Scientist: The target is DNA polymerase from Marinobacter: MGDQVDIREAVLVFGEKLAGRFDAVQLILFGSRARGDYHDESDADVAVVLAGQPGDFVDTKLEMAGLAFEVLLDTGVLIQALPVWECEWANPKGYSTPELLENIVRDGIVLWRAG

The starting antibody Fv, numbered sequentially along each chain, is: VH: EVQLVQSGAEVKKPGESLKISCKGSGYTSKKALSGWVRQMPGKGLEWMGIISPYLGETRYSPSFQGQVTISADKSITTAYLQWSSLKASDTAMYYCARGDSPRTLREIHWGQGTLVTVSS VL: DIVMTQTPLSSPVTLGQPASISCRSSQSLLDRLGRTRLYWLQQRPGQPPRLLIYEVSNRASGVPDRFSGSGAGTDFTLKISRVEAEDVGVYYCMQSVQLPYTFGGGTKVEIK

Predicted starting complex, target first:
């Protein structure tokens, strides 16, 4: 409960920073923290579903690492962001690792959704 | 127990390059951040910048942006401060500092300092 | 940048007497999680700085109880209830609420 509450607050802070740079439509916690098999040093894995046309994955992920650094300074929570565009989200079979998206759909916790 | 050991004092001439180090021992969290602080002779403390080795992210004070490079090794145990071309005005004591966590920051560990003297 | 202003610049004190150091910030040091990110450091002669007080009023480990911090908003105070010989040095306030982190100009405590 305490870690889960702190993580939700950190993910919402991350969402505020994303809004100035990206058109994010969902923030989804996944991985060990969503499954409940994490430890104190575990990253908070967050899928960032983006509207619009797919951008460069590597550049987008690096830019999101810069925003995650600000979240670490503000909250002490270490976020690992995974950008996913809506077209990829809607068609997991076309994604490079379809099983990853399927696991996020199955086990993920939506922490924030646009409007 | 966390200990930070800095590389030894340096005597350099203007225009020379220099890289000084700060090696940590003891427990190291991947959330821990390493920072560098300058103290010019007889003056106060100046924050130069910080690095998150785990995230690969560095932030500089505007006064030092473009003047120095802060880096760390992949093991996250050693942080570096580096000049490509030293100036006489770089003569100062340089401290590394490492906090336990940005959220709590109840502990800050300091290196012993590295005296850099730049003179012609 | 957040400007941190300390007064006095020098505080000569008789042994056993109190000392009081002021730090004012150019803006609030309250973060979005409700913490006030104001810190006090001590630098004894010839030594690196050490953390004395974190988040306005909490003594760091090993810091004697004669050191206390107080304040809110933009106005903060470090007090030494009875100055001892080992308290000689320069004291700095520091903020970590936003980058770049900044220090006050320092206050020298010395025995007169």
């Amino acid at each position: 409960m305490g870690d889960q509450v702190d993580i939700r607050e950190a993910v919402l802070v991350f969402g505020e920073k994303l809004a100035g740079r990206f058109d994010a439509v969902q923030l989804i916690l996944f991985g060990s923290r969503a499954r409940g098999d994490y430890h104190d040093e575990s990253d908070a894995d967050v899928a960032v579903v983006l509207a619009g046309q797919p951008g460069d994955f590597v550049d987008t992920k690096l830019e999101m690492a810069g925003l995650a650094f600000e979240v670490l300074l503000d909250t002490g929570v270490l976020i690992q962001a995974l950008p996913v565009w809506e077209c990829e989200w809607a068609n997991p079979k076309g994604y490079s690792t379809p099983e990853l998206l399927e696991n996020i759909v199955r086990d993920g916790i939506v922490l924030w959704r646009a409007g | 127990e966390v200990q930070l050991v800095q590389s030894g004092a340096e005597v350099k001439k203007p225009g020379e390059s220099l890289k000084i180090s700060c090696k940590g021992s003891g427990y190291t969290s991947k959330k821990a951040l390493s920072g560098w602080v300058r103290q010019m002779p007889g003056k106060g403390l100046e924050w130069m910048g910080i690095i998150s080795p785990y995230l690969g992210e560095t932030r500089y004070s505007p006064s030092f942006q473009g003047q120095v490079t802060i880096s760390a090794d992949k093991s996250i145990t050693t942080a570096y401060l580096q000049w490509s071309s030293l100036k006489a005005s770089d003569t100062a004591m340089y401290y590394c500092a490492r906090g336990d966590s940005p959220r709590t920051l109840r502990e800050i560990h300091w290196g012993q300092g590295t005296l850099v003297t730049v003179s012609s | 940048d957040i400007v941190m202003t300390q007064t006095p610049l020098s505080s000569p004190v008789t042994l056993g007497q109190p000392a009081s150091i002021s730090c004012r910030s150019s803006q609030s040091l309250l973060d979005r999680l409700g913490r006030t990110r104001l810190y006090w450091l001590q630098q004894r002669p010839g030594q690196p700085p050490r953390l004395l007080i974190y988040e306005v009023s909490n003594r760091a480990s090993g810091v004697p109880d004669r050191f206390s911090g107080s304040g809110a908003g933009t106005d903060f105070t470090l007090k030494i209830s009875r100055v001892e010989a080992e308290d000689v040095g320069v004291y700095y306030c520091m903020q970590s609420v936003q980058l770049p982190y900044t220090f006050g100009g320092g206050t020298k405590v010395e025995i007169k």

Colleague: All structures and binding changes here come from a model's predictions, not from measurements.

Scientist: What does heavy S29->T + light D31->Q do?

Colleague: Heavy S29 hydrogen-bonds to target E41, and light D31 grazes target D74. Predicted binding is unchanged, so the start remains the running best. Light Q31 bonds to the backbone of target D74 while heavy T29 loses its partner, possibly an even trade.

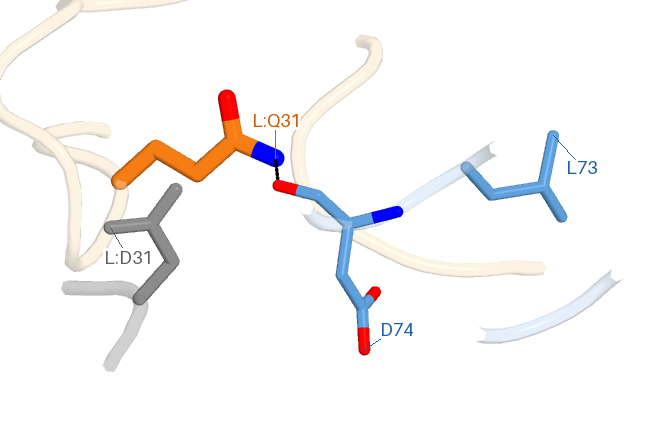
Light D31->Q near target L73 and D74, with the old side chain gray, the new one orange and target residues blue. Throughout, dashed lines are the polar contacts of just the one model drawn; the description keeps to bonds found in a majority of the models.

Scientist: And heavy E57->W?

Colleague: The glutamate lies against target A65, G66 and F69. This swap is expected to hurt and is dropped. Tryptophan keeps target A65 and F69, but heavy Y54 loses its hydrogen bond to target D43. The bulky ring may disturb the loop.

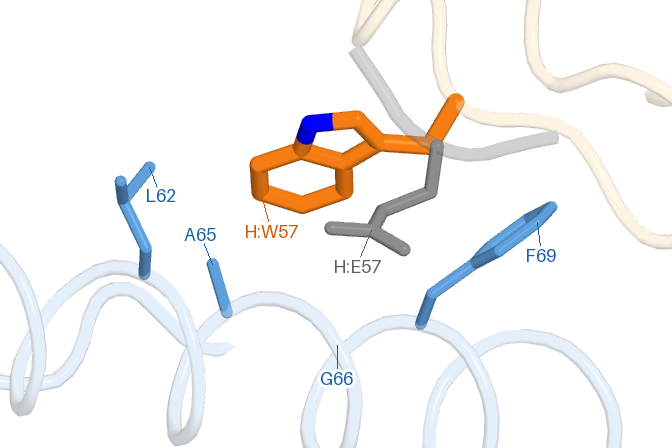
Heavy E57->W beside target A65, G66 and F69.

Scientist: What about heavy E57->V?

Colleague: From the same glutamate contacts, predicted binding is improved, making this the running best. Valine rests on target A65 and F69, while heavy K31 and S101 gain hydrogen bonds to target Q4 and D3, respectively. This nonpolar patch probably prefers a compact, uncharged side chain.

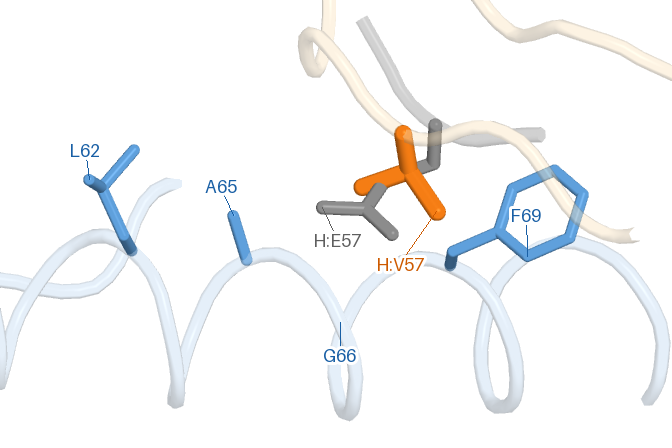
Heavy E57->V beside target A65, G66 and F69.

Scientist: How does heavy T104->H fare?

Colleague: The threonine sits against target D3. Histidine is predicted to be tolerated but is not kept. It preserves that contact, which may suffice even though heavy S101 loses its hold on the same aspartate.

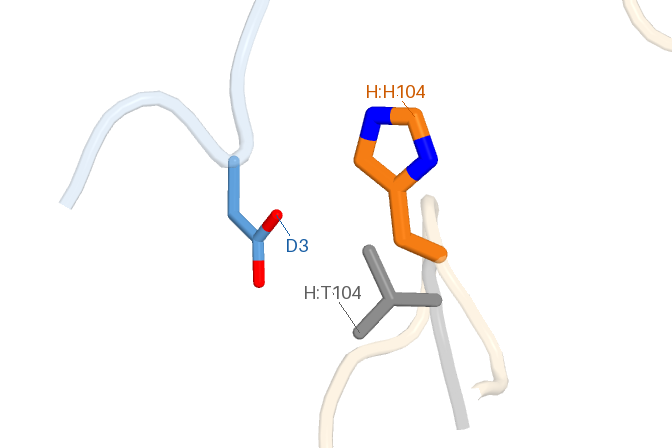
Heavy T104->H next to target D3.

Scientist: And light L99->V?

Colleague: The leucine touches target L73. Predicted binding is about the same, and the running best stands. The shorter valine hardly reaches target L73, suggesting that this contact contributes little.

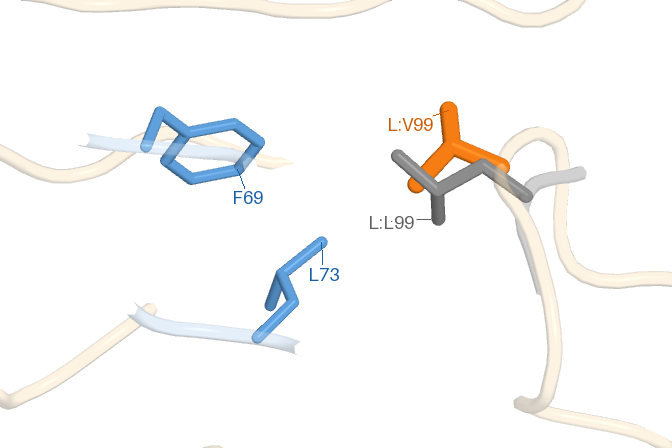
Light L99->V near target F69 and L73.

Scientist: What happens with light R32->N + L33->F?

Colleague: Light R32 touches target V13 and forms a salt bridge with target E16; light L33 only skims target V5, E9 and D74. This variant is expected to be a stronger binder and becomes the running best. Asparagine makes no lasting contact, but phenylalanine settles against target V5, D74 and T75. Fuller packing is a plausible reason, though this pair alone cannot separate the swaps.

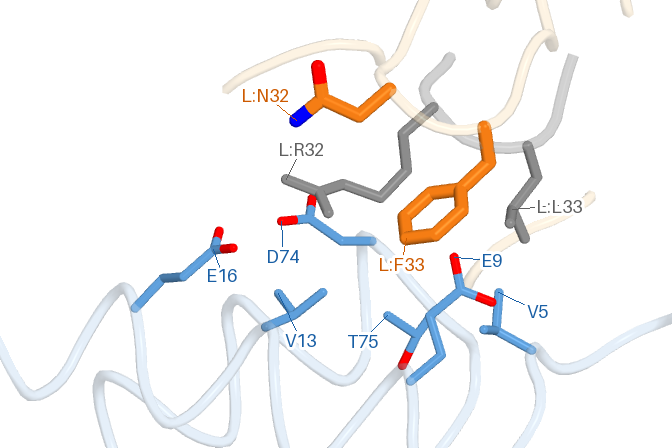
Light R32->N + L33->F with target V5, E9, V13, E16, D74 and T75.

Scientist: What about heavy Y54->I + L55->Y + V57->L + R103->Q?

Colleague: Heavy Y54 hydrogen-bonds to target D43 and touches target L78 and Q80. Heavy L55 covers target F69 and L78, and heavy V57 meets target A65, G66 and F69. Heavy R103 lies along target D74 to G76, bonding to the backbone.

The variant is predicted to bind worse and is set aside. Heavy Y55 spreads across the nonpolar patch and bonds to target I79's backbone, but hydrogen bonds to target D43, D74 and D3 disappear. Those losses may outweigh the added packing.

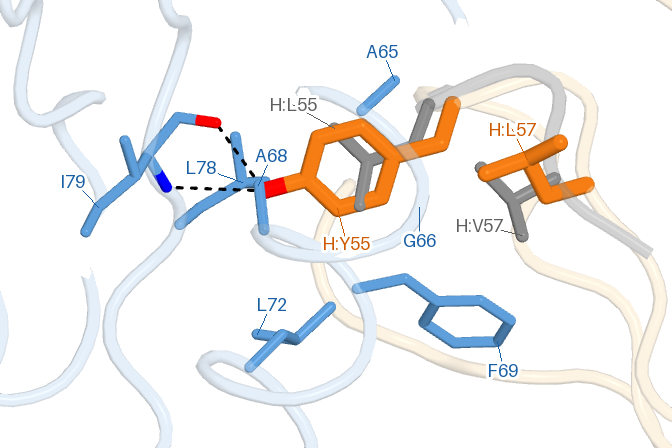
Heavy L55->Y + V57->L among target A65, A68, F69, L72, L78 and I79.

Scientist: And heavy S29->T + K30->N + S52->F + V57->R?

Colleague: Heavy S29 bonds to target E41, heavy K30 leans on target L78, and heavy S52 and V57 both meet target F69. Predicted binding is greatly reduced, so nothing carries forward. No reliable binding arrangement emerges, leaving the new contacts unknown. Crowding around target F69 is one possibility.

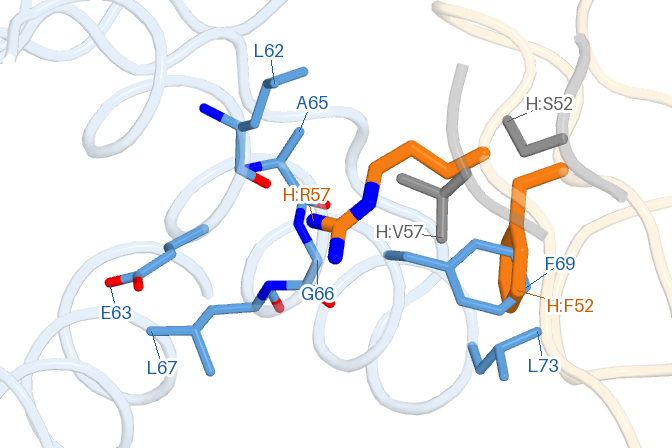
Heavy S52->F + V57->R, overlaid on the running best's pose, near target A65, G66, F69 and L73.

Scientist: How about heavy Y54->H + V57->L + S101->N + P102->M?

Colleague: Heavy Y54 and V57 start with the contacts already described; heavy S101 bonds to target D3, and heavy P102 touches target L72. The set is predicted to be severely damaging and is discarded. Heavy H54 bonds to target Q80 instead of D43, heavy N101 and M102 scarcely reach the target, and heavy K31 loses its bonds to target Q4 and G76. Replacing the rigid proline might reshape its loop, but no single swap can be blamed.

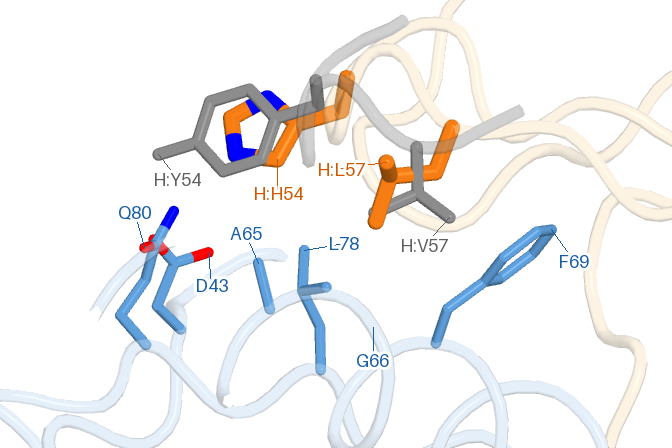
Heavy Y54->H + V57->L with target D43, A65, F69, L78 and Q80.

Scientist: What of heavy L55->D + R59->I + R103->M + light L99->M?

Colleague: Heavy L55 and R59 contact target F69, heavy R103 bonds to target D74's backbone, and light L99 touches target L73. This is expected to be a much weaker binder, so the running best stays. Heavy I59 and M103 still pack against the target, but heavy D55 disengages, the backbone bond goes, and heavy K31 loses target Q4, L72 and G76. Placing a charge by the nonpolar patch probably contributes.

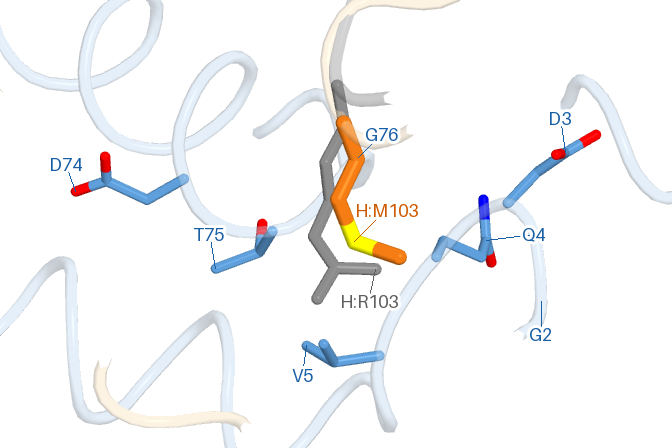
Heavy R103->M among target D3, Q4, D74, T75 and G76.

Scientist: And heavy K30->R?

Colleague: The lysine rests on target L78. Predicted binding is unchanged, and lysine stays. Arginine forms a salt bridge with target D43 instead, perhaps exchanging contacts of similar worth.

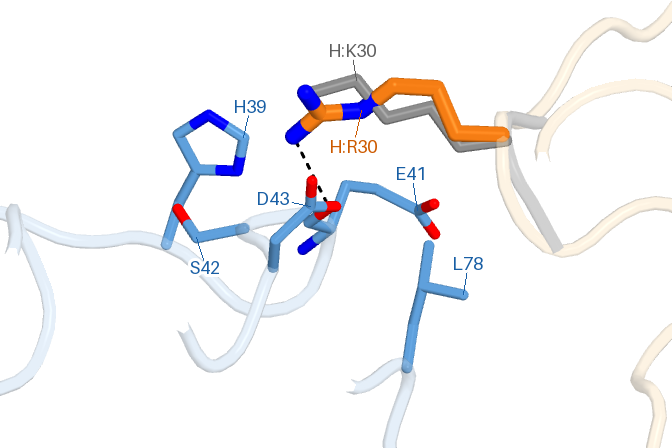
Heavy K30->R near target E41, D43 and L78.

Scientist: What does light N32->R do?

Colleague: The asparagine has no stable partner. Restoring arginine is predicted to be tolerated, without displacing the running best. Its contacts with target V13 and E16 return but apparently add little, which points to light F33 as the source of the earlier gain.

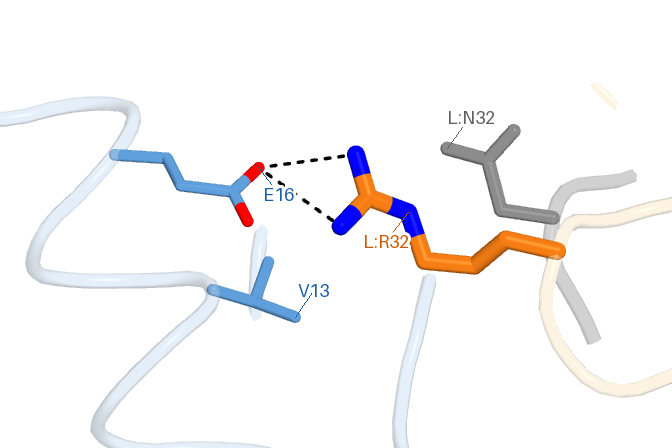
Light N32->R beside target V13 and E16.

Scientist: And heavy Y27->H + K30->R + S34->F + light N32->R?

Colleague: Of these, only heavy K30 consistently touches the target, at L78. The combination is predicted to be advantageous and becomes the running best. Heavy R30 pairs with target D43 and bonds to target E41's backbone, light R32 regains target V13 and E16, and heavy R103 adds a backbone bond to target D3.

Neither arginine swap helps alone, and heavy H27 and F34 make no lasting target contact, so the contacts do not fully explain the gain. A shift in loop shape is possible.

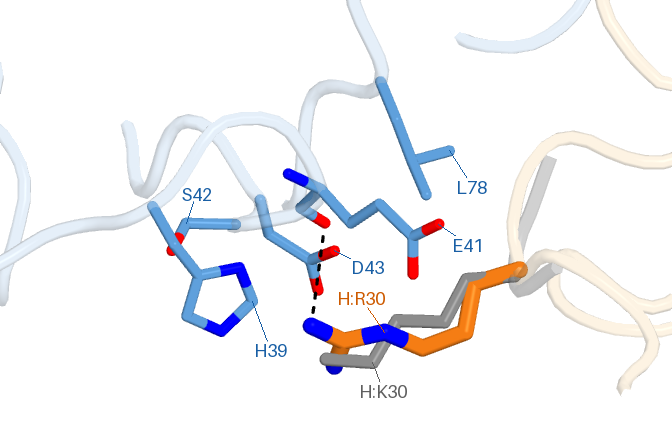
Heavy K30->R with target H39, E41, S42, D43 and L78.

Scientist: How does heavy T104->E + light D31->Y fare?

Colleague: Heavy T104 holds target D3 through backbone and side-chain hydrogen bonds; light D31 has no regular contact. The variant is predicted to bind worse and is dropped. Light Y31 bonds to target D74, but heavy E104, S101 and R103 all lose target D3. Repulsion between the two acids could explain this, consistent with histidine being tolerated at heavy 104.

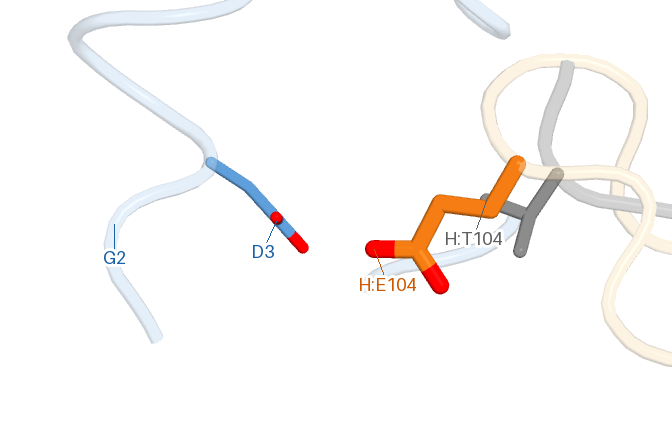
Heavy T104->E near target G2 and D3.

Scientist: What about light L99->F?

Colleague: The leucine still meets target L73. Predicted binding is essentially unchanged, so leucine stays. Phenylalanine makes no persistent contact, while heavy L33 picks up target L73. Again, light 99 seems to matter little.

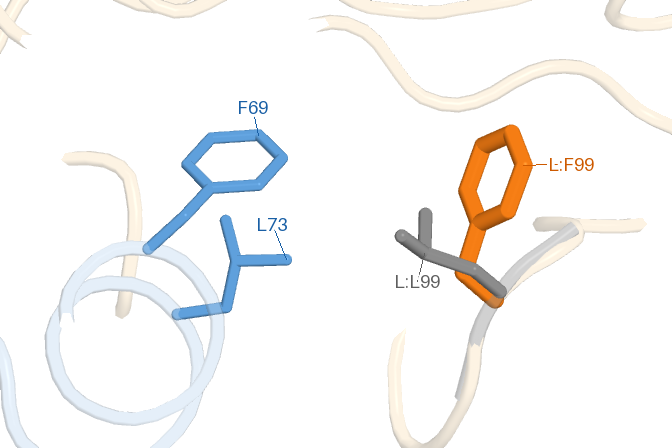
Light L99->F near target F69 and L73.

Scientist: Which design is best overall?

Colleague: It carries heavy Y27->H + K30->R + S34->F + E57->V + light L33->F, and is predicted to bind far better than the start, with a confidently modelled interface: VH: EVQLVQSGAEVKKPGESLKISCKGSGHTSRKALFGWVRQMPGKGLEWMGIISPYLGVTRYSPSFQGQVTISADKSITTAYLQWSSLKASDTAMYYCARGDSPRTLREIHWGQGTLVTVSS VL: DIVMTQTPLSSPVTLGQPASISCRSSQSLLDRFGRTRLYWLQQRPGQPPRLLIYEVSNRASGVPDRFSGSGAGTDFTLKISRVEAEDVGVYYCMQSVQLPYTFGGGTKVEIK

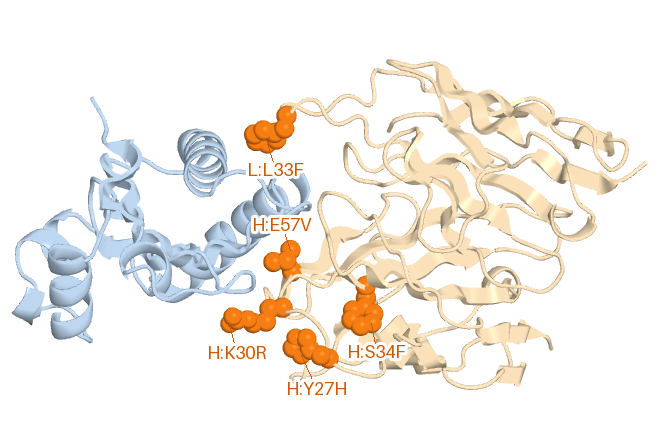
The final complex, with the target pale blue, the binder pale orange and side chains that differ from the start as orange spheres.

Scientist: What does this target want from a binder?

Colleague: The predictions favor close packing around target F69 and L78, supplied by heavy L33, I50, S52, L55 and a compact nonpolar residue at heavy 57. They also favor an aromatic ring at light 33, against target V5 and T75.

Around that core, they favor polar partners: heavy R30 and Y54 for target D43, heavy K31 for target Q4 and G76, and heavy R103 and T104 for target D3. Light 32 and 99 are more forgiving.

They argue against tryptophan or glutamate at heavy 57. Less certainly, because those swaps come in groups, they disfavor acids at heavy 55 or 104, bulk at heavy 52, and giving up the surrounding hydrogen bonds for extra packing.